Engineer: How does an antibody grip a surface where acidic side chains sit among arginines, amides and a few hydrophobic residues? Every polar group it covers gives up water and needs a new partner. The target is a winged helix-turn-helix transcriptional regulator from Candidatus Micrarchaeota.

Target: MKRDEKDSRIISLLKKNSRASNTEIAQSVGLSEGAVRQRIKSLLQKGTIKRFTIETSSEASNQAIVLVKAKRNTKKMMREITTLPGFRSGFEISGAYDACLILSAGSMEQLDNQIDQIRALSTVSDTRTFISLKEW

Starting Fv: VH: EVKLLESGGGLVKPGGSLKLSCTASGIDFGEYSFSWVRQIPEKRLEWVASIYLNGQTYYPDSVAGRFTISRDNVRNILYLQMSSLRSEDTALYYCARSRSLDYWGQGTLVTVSS VL: DIVMTQAAFSNPVTLGTSASISCRSTKSLVDDFGQTYLYWYLQKPGQSPQLLIYQGSKRASGVPNRFSSSGSGTDFTLRISRVEAEDVGVYYCAQLLTSPITFGGGTKLEIK

The predicted pose of the binder on its target:
Amino acid sequence: MKRDEKDSRIISLLKKNSRASNTEIAQSVGLSEGAVRQRIKSLLQKGTIKRFTIETSSEASNQAIVLVKAKRNTKKMMREITTLPGFRSGFEISGAYDACLILSAGSMEQLDNQIDQIRALSTVSDTRTFISLKEW
Amino acid sequence: EVKLLESGGGLVKPGGSLKLSCTASGIDFGEYSFSWVRQIPEKRLEWVASIYLNGQTYYPDSVAGRFTISRDNVRNILYLQMSSLRSEDTALYYCARSRSLDYWGQGTLVTVSS
Amino acid sequence: DIVMTQAAFSNPVTLGTSASISCRSTKSLVDDFGQTYLYWYLQKPGQSPQLLIYQGSKRASGVPNRFSSSGSGTDFTLRISRVEAEDVGVYYCAQLLTSPITFGGGTKLEIK
């Protein structure tokens, strides 16, 4: 995936304020508003920009870090996990566990259910859970 | 492999107190939430308490203010402190693992006799 | 509170045939994400309950595939194909969508 200096600057501006207008971005990077629009469209199509979404505050106790170990196939395990509604983000990692997941929920009851769903997957051999006490 | 074993049941008079214990083995106790569920003989199951990983507890109105669920993650013991017991609290009390209640103990009988 | 309703007895079945057990809730058990909070438990004679089905239709570990569950947000059916003698017991549905967790009254599976 090819990315030039102007695309990098567009991404940086959108990371700071995703509601920045195409006109504001264009002025900052030295492009026309139409060129900015087309570059953003291309970045979405290529997957360089995954999606636009919001970040909300939440009770820290409604989030968890979960380490998971796959039985045989980490890729299959991750495909199942990423379809779960509470999945926020995750990383494949080195060491004793194969992935680190960040889960969030609206209540501790919901969070516990998400952790149970992960444990019940036939592709998962082990989990280790850390309940968030405070988000910084 | 997973074993949950309840104890502490017995005969008690109305208004009395009783503390139930549930010992857990074959699991990493601190990784799970737990619940108490009771069964009136030949009848329905009734949830009576849950404790989650962050220590938050939940109770139905029928026992709220009278029962307290707690846990000792060092000793791997779940507790149910019952007070102001009534005849309708007579039941077999199970501990169960997780919100899904995927493993149950054998139960301990509490009889509240007037 | 969400009330869960079951008949106390199933229609008696012959070994090796199918059985169906119904459960109804007073409110939908489907959340905003399409997850269903309907669970099934079996209590065999002299034993504690055991989980059979979680989250509407998923079989718990070790549960044979002859057990299946289906339904719409308030009406659910547990089906047992090829009923075996070891399937005798009381089947409970439960909702875990909201507190309090509530159980149906149980349905006793009868074999002719």

Analyst: All structures and binding outcomes here are computed, not measured. Numbering is sequential along each chain. Binder residues carry VH or VL, and the rest are the target's.

Engineer: How does VH p.Tyr52Asp/p.Asn54Ser alter the interaction?

Analyst: In CDR-H2, VH Tyr52 lies against Met108, Glu109 and Asp112, and VH Asn54 against Met108. The predicted interaction is diminished, so the starting design remains the incumbent. No reliable pose emerges, but trading a ring for a carboxylate beside two acids plausibly costs packing and adds repulsion.

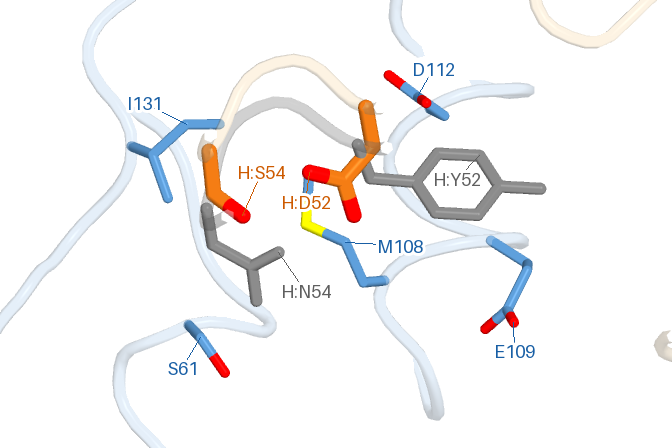
VH p.Tyr52Asp/p.Asn54Ser near Met108, Glu109 and Asp112, with old side chains gray, new ones orange and target residues blue. These views use one predicted model apiece and draw its polar contacts as dashes; the text counts only contacts that most of the models share.

Engineer: Where does VH p.Tyr52Phe/VL p.Tyr37Lys stand against the incumbent?

Analyst: VH Tyr52 covers that helical patch, while VL Tyr37 in CDR-L1 grazes Asn113. The variant is predicted to fall far behind, with its placement uncertain. Phenylalanine keeps the ring, so the cause could be the missing hydroxyl, the new lysine or both.

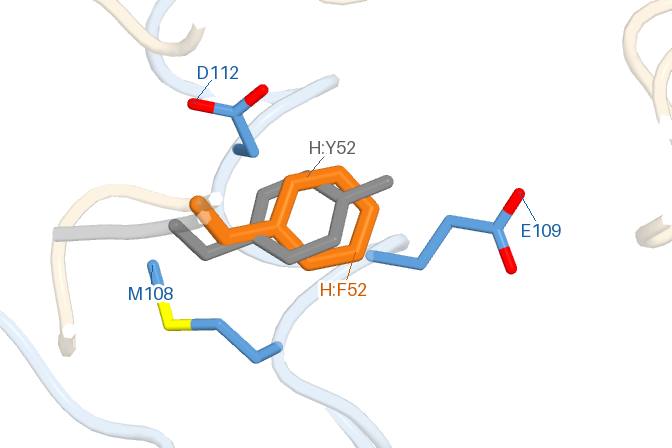
VH p.Tyr52Phe beside Met108, Glu109 and Asp112.

Engineer: What would you anticipate from VH p.Glu31Ser/p.Ser98His?

Analyst: VH Glu31 in CDR-H1 forms salt bridges with Arg119 and Arg128 and hydrogen bonds with Thr129. VH Ser98 in CDR-H3 hydrogen-bonds to Asp116. A steep decline is expected, without a dependable structure. Serine cannot replace the acid's charge pairing, and histidine may crowd the loop.

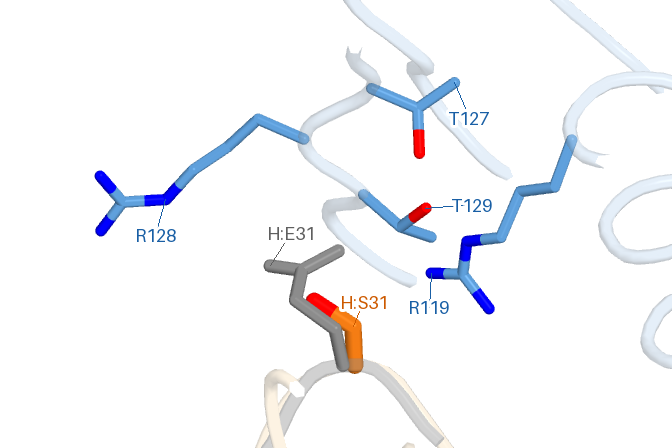
VH p.Glu31Ser with Arg119, Arg128 and Thr129.

Engineer: What does VH p.Tyr52His/p.Ser100Ile do to affinity?

Analyst: Besides the ring over Met108, this changes VH Ser100 in CDR-H3, whose backbone hydrogen-bonds to Asp116. It reduces predicted affinity. The new contacts are unresolved, though histidine offers less packing surface and branched isoleucine could displace that backbone.

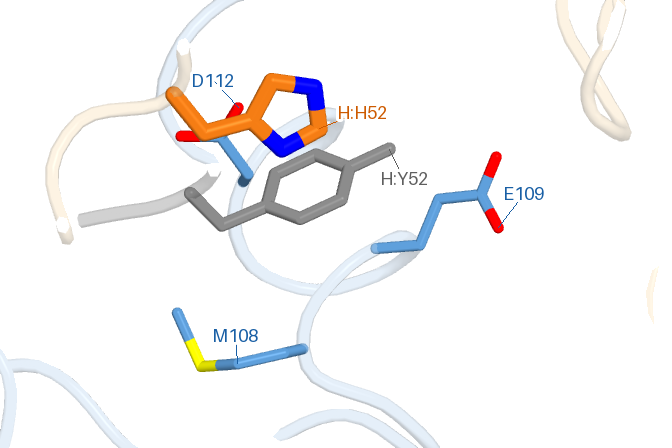
VH p.Tyr52His near Met108, Glu109 and Asp112.

Engineer: Is VL p.Tyr37Phe/p.Ser99Gln an improvement?

Analyst: VL Tyr37 brushes Asn113, and VL Ser99 in CDR-L3 hydrogen-bonds to Glu109. No, the prediction is a step backward, with no trustworthy pose. Both hydroxyls disappear, and glutamine may be too long for the space serine occupies.

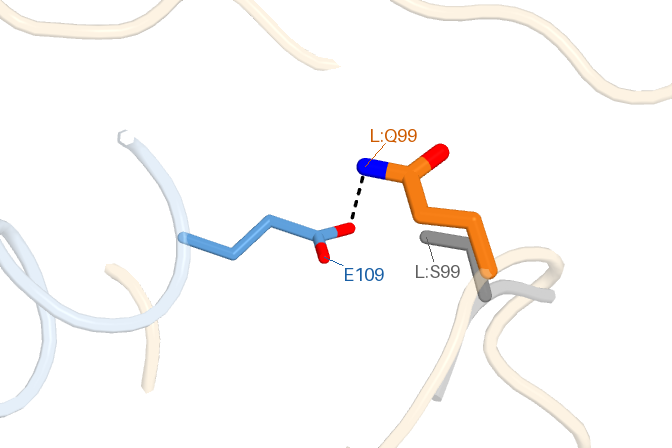
VL p.Ser99Gln beside Glu109.

Engineer: How does VH p.Ser98Pro/VL p.Lys58Arg change the interaction?

Analyst: VH Ser98 bonds to Asp116, and VL Lys58 in CDR-L2 just reaches Gln117. Modelled binding is essentially unaltered, so neither mutation is kept. Proline makes no lasting contact, and arginine still only skims Gln117. The pose shifts: VH Arg97 gains a salt bridge to Asp112, VH Tyr52 a hydrogen bond to Glu109, and VH Asn54 contact with Ile131. Meanwhile VL Ser99 loses its Glu109 bond, and VH Arg99 its Glu109 packing and backbone bond to Asp112. These seem to cancel.

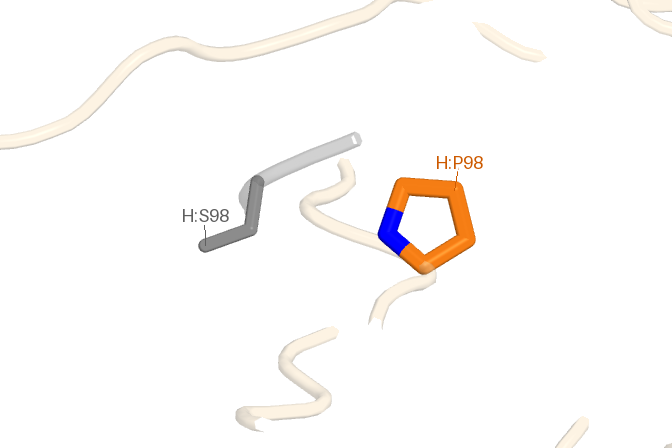
VH p.Ser98Pro, with the old binder laid onto the new pose.

Engineer: Where does VH p.Tyr52Asn/p.Asn54Tyr rank?

Analyst: Both original residues touch Met108, and VH Tyr52 also meets Glu109 and Asp112. The swap is computed to land far behind the incumbent. Its geometry is uncertain, but a ring two positions along apparently cannot do the same job.

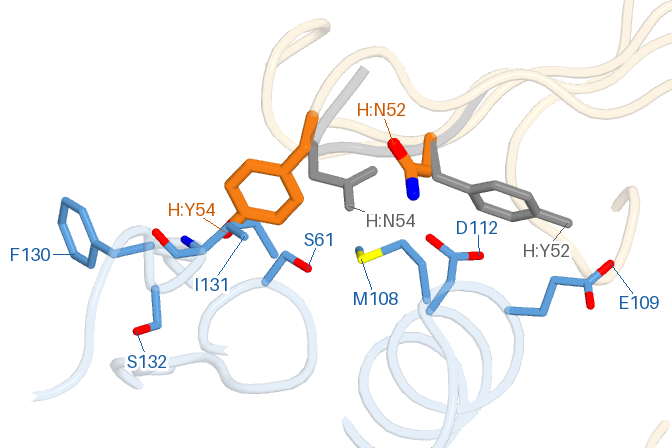
VH p.Tyr52Asn/p.Asn54Tyr laid onto the earlier pose, near Met108, Glu109, Asp112 and Ile131.

Engineer: What do you expect from VH p.Tyr52His/VL p.Tyr39Pro?

Analyst: This replaces the tyrosine over Met108 along with VL Tyr39 in CDR-L1, which hydrogen-bonds to Asn113. A large decline is predicted, and no pose is convincing. Proline cannot supply that bond and may distort the backbone, adding to any cost of histidine.

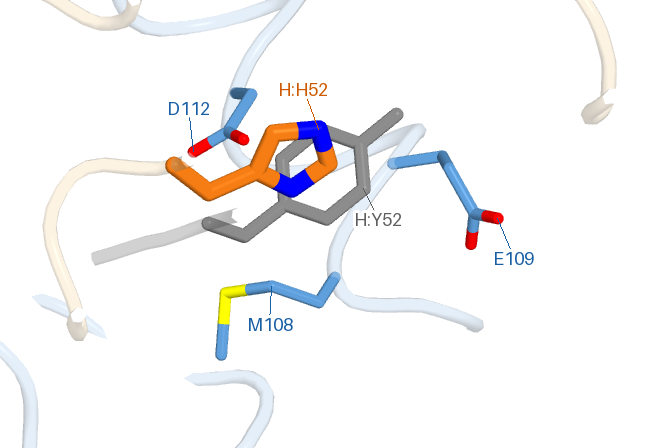
VH p.Tyr52His with Met108, Glu109 and Asp112.

Engineer: How does affinity respond to VH p.Asn54Gln/p.Gln56Ser?

Analyst: In CDR-H2, VH Asn54 rests on Met108, which VH Gln56 only brushes. Predicted affinity drops sharply, leaving no clear binding mode. Those modest contacts do not explain so large a loss.

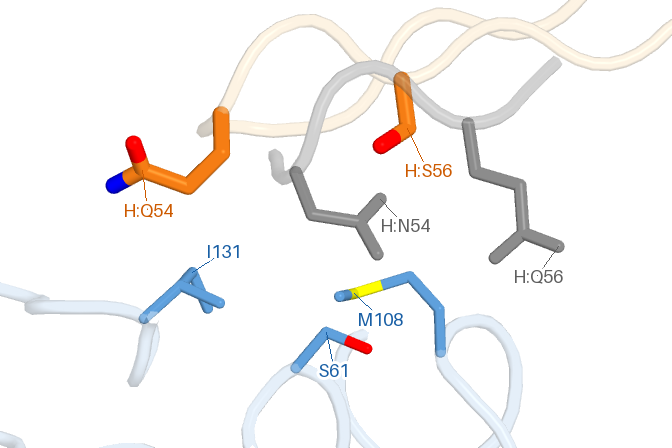
VH p.Asn54Gln/p.Gln56Ser near Ser61, Met108 and Ile131.

Engineer: Does VH p.Ser98Leu/VL p.Gln35Thr improve on the incumbent?

Analyst: VH Ser98 bonds to Asp116, while VL Gln35 in CDR-L1 leans on Pro85 and hydrogen-bonds to Gln117. No, it is a long step backward in the predictions, with contacts undetermined. Threonine may be too short to reach, and leucine would put hydrophobic bulk beside an acid.

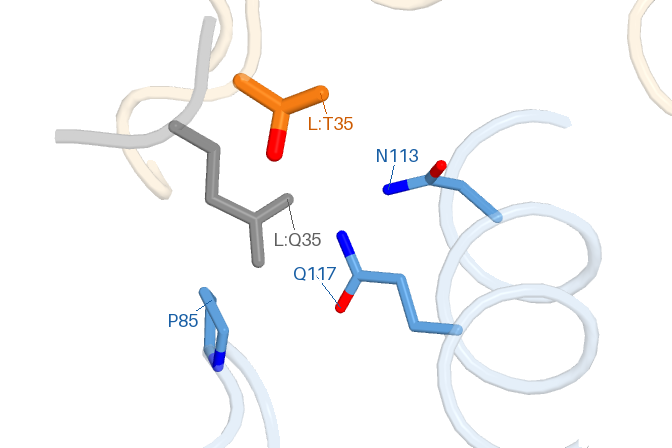
VL p.Gln35Thr with Pro85, Asn113 and Gln117.

Engineer: What happens to the interaction with VL p.Gln35Glu/p.Ser99Ala?

Analyst: VL Gln35 meets Pro85 and Gln117, and VL Ser99 bonds to Glu109. The computed interaction is greatly diminished, with no settled pose. Glutamate keeps glutamine's shape but loses its hydrogen-bond donor and brings negative charge toward an acidic helix. That may hurt, although alanine also removes a hydroxyl.

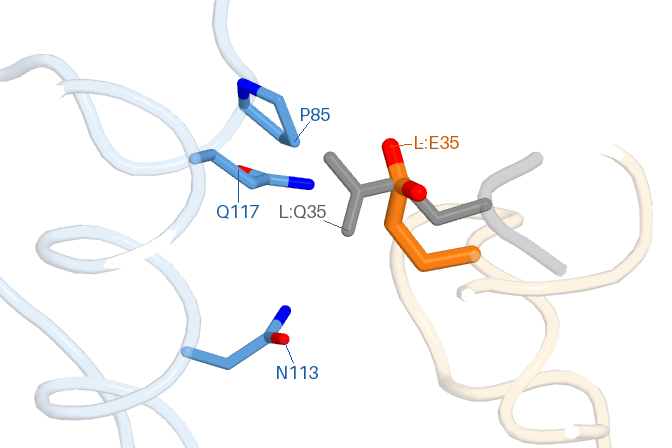
VL p.Gln35Glu near Pro85, Asn113 and Gln117.

Engineer: Where does VH p.Tyr58Ala/VL p.Phe33Tyr stand?

Analyst: VH Tyr58 in CDR-H2 lies against Glu109, and VL Phe33 in CDR-L1 against Pro85. The variant is predicted level with the incumbent, which stays. Alanine gives up its contact, while the new tyrosine keeps Pro85. VH Tyr52 gains a hydrogen bond to Glu109, but those from VH Arg99's backbone to Asp112 and from VL Gln55 to Asn113 disappear. The VH Tyr58 ring looks dispensable here.

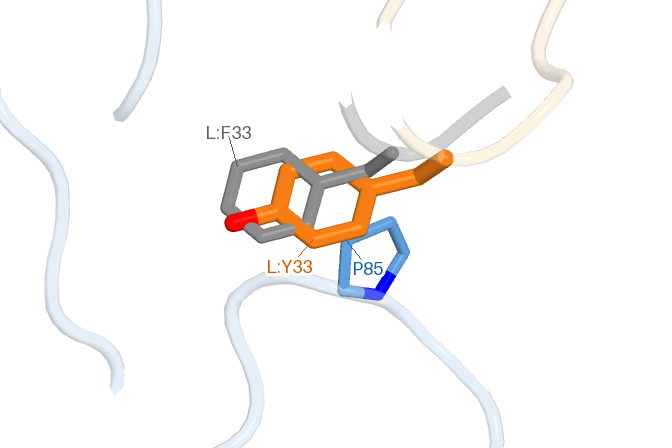
VL p.Phe33Tyr beside Pro85.

Engineer: What outcome would VH p.Ser33Ala/p.Tyr58Leu bring?

Analyst: VH Ser33 in CDR-H1 hydrogen-bonds to Asp112, and VH Tyr58 touches Glu109. A severe decline is expected, without a credible structure. Since the previous variant tolerates losing that ring, suspicion falls on the missing serine hydroxyl, though leucine could fit badly too.

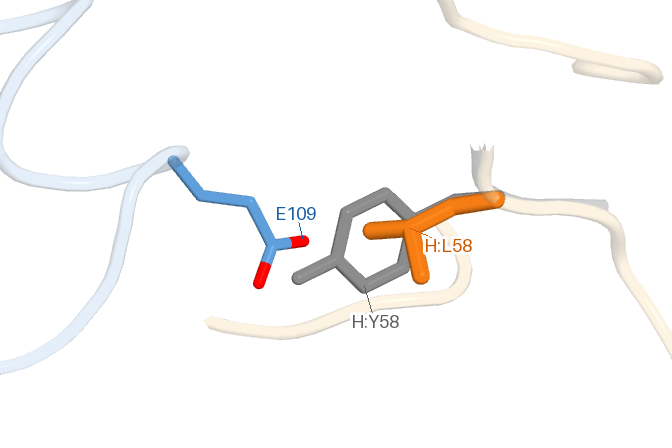
VH p.Tyr58Leu beside Glu109.

Engineer: What does VH p.Leu53Met/p.Gln56Tyr do to affinity?

Analyst: VH Leu53 in CDR-H2 makes hydrophobic contact with Ile131, and VH Gln56 skims Met108. The pair greatly reduces modelled affinity. No firm pose shows why, but longer methionine or bulkier tyrosine may spoil a close fit.

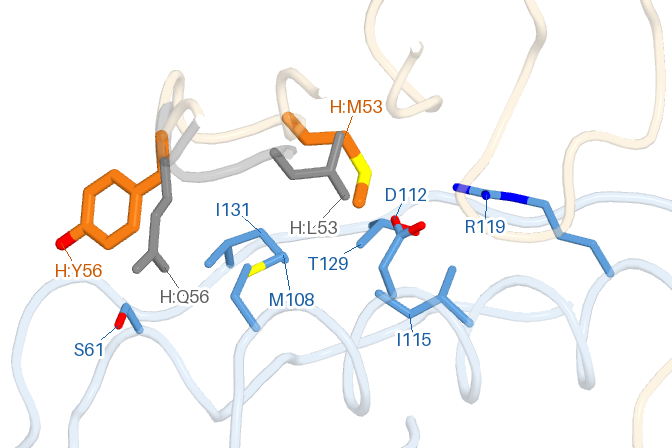
VH p.Leu53Met/p.Gln56Tyr near Met108, Thr129 and Ile131.

Engineer: Is VH p.Ser98Arg/VL p.Gln55Thr an improvement?

Analyst: VH Ser98 bonds to Asp116. VL Gln55 in CDR-L2 hydrogen-bonds to Asn113 and Gln117 and rests against the latter. No, a major step backward is predicted, with placement unresolved. Arginine complements the nearby acids in charge but may not fit, and threonine may miss both amides.

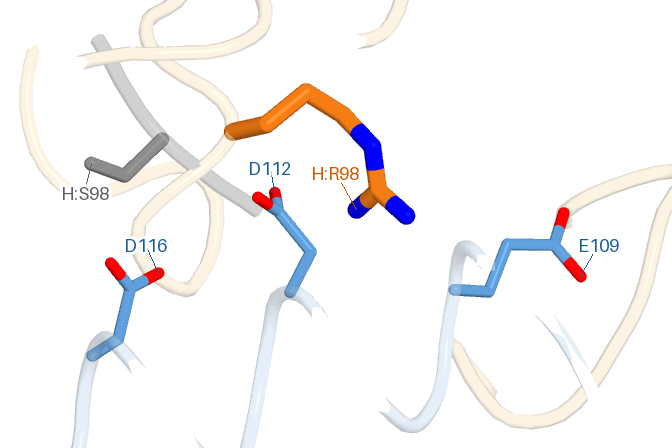
VH p.Ser98Arg with Glu109, Asp112 and Asp116.

Engineer: How does VL p.Phe33Tyr/p.Gln55Asn alter the interaction?

Analyst: VL Phe33 sits on Pro85, and VL Gln55 bonds to Asn113 and Gln117. The predicted interaction is enhanced, and both mutations enter the new incumbent. Tyrosine only grazes Pro85, while asparagine lies against Gln117 without either hydrogen bond, so the contacts do not explain the gain. The same tyrosine appears in a level variant, which hints at asparagine without isolating it.

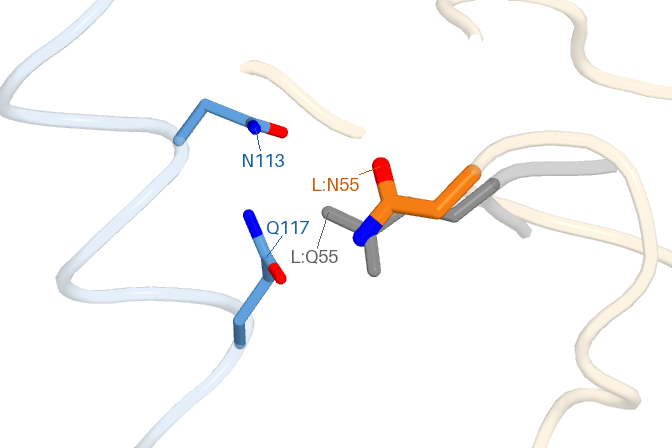
VL p.Gln55Asn beside Asn113 and Gln117.

Engineer: Where does VH p.Leu101Arg/VL p.Leu96Arg stand against that incumbent?

Analyst: Neither VH Leu101 in CDR-H3 nor VL Leu96 in CDR-L3 touches the target consistently. The variant is predicted far ahead, and both mutations are kept. VL Arg96 lies against Glu109 and forms a salt bridge with it, while VH Arg101 finds no lasting target partner. VH Arg97 gains a salt bridge to Asp112, VH Tyr52 a hydrogen bond to Glu109, and VH Asn54 contact with Ile131. VH Ser98 loses its Asp116 bond, and VH Arg99 its Glu109 packing and backbone bond to Asp112. Better charge pairing along the acidic helix is the likely reason, but neither arginine can take sole credit.

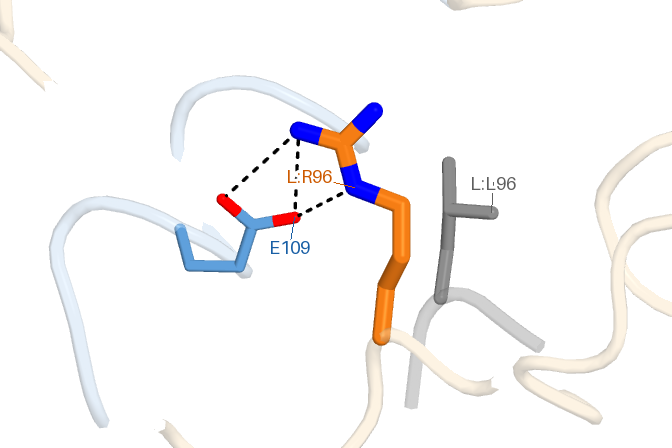
VL p.Leu96Arg beside Glu109.

Engineer: Which design is best overall?

Analyst: The one carrying VH p.Leu101Arg and VL p.Phe33Tyr/p.Gln55Asn/p.Leu96Arg. It is predicted to bind far better than the start, with moderate confidence in its interface.

Its sequence: VH: EVKLLESGGGLVKPGGSLKLSCTASGIDFGEYSFSWVRQIPEKRLEWVASIYLNGQTYYPDSVAGRFTISRDNVRNILYLQMSSLRSEDTALYYCARSRSRDYWGQGTLVTVSS VL: DIVMTQAAFSNPVTLGTSASISCRSTKSLVDDYGQTYLYWYLQKPGQSPQLLIYNGSKRASGVPNRFSSSGSGTDFTLRISRVEAEDVGVYYCAQRLTSPITFGGGTKLEIK

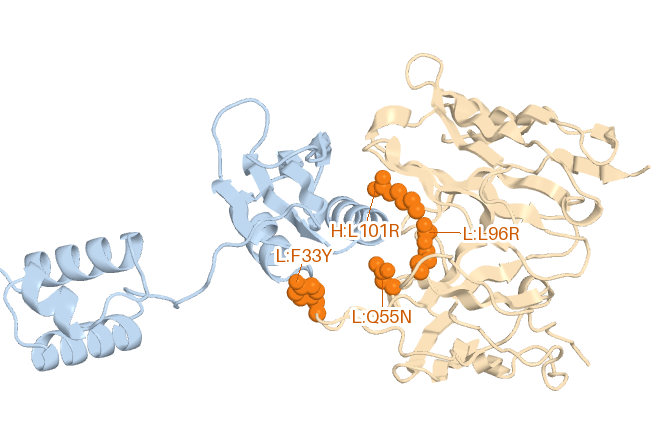
The final complex, with the target pale blue, the binder pale orange and side chains that differ from the start as orange spheres.

Engineer: What does this target want from a binder?

Analyst: The predictions favor charge matched patch by patch. VH Arg97, VH Arg99 and VL Arg96 meet the acidic row of Glu109, Asp112 and Asp116, while VH Glu31 answers Arg119 and Arg128. VH Tyr52, VH Leu53 and VH Asn54 supply a ring, an aliphatic chain and a compact amide over Met108 and Ile131. Small hydroxyls at VH Ser33 and VH Ser100 bond to Asp112 and Asp116, and neutral amides at VL Gln35 and VL Asn55 to Gln117 and Asn113.

They disfavor replacing VH Tyr52 or reshaping its neighbors, removing the VH Glu31 charge, adding acids near the acidic helix, and putting large side chains at VH Ser98, even a positive one. Because the mutations come in pairs, each of these single-position preferences remains an inference.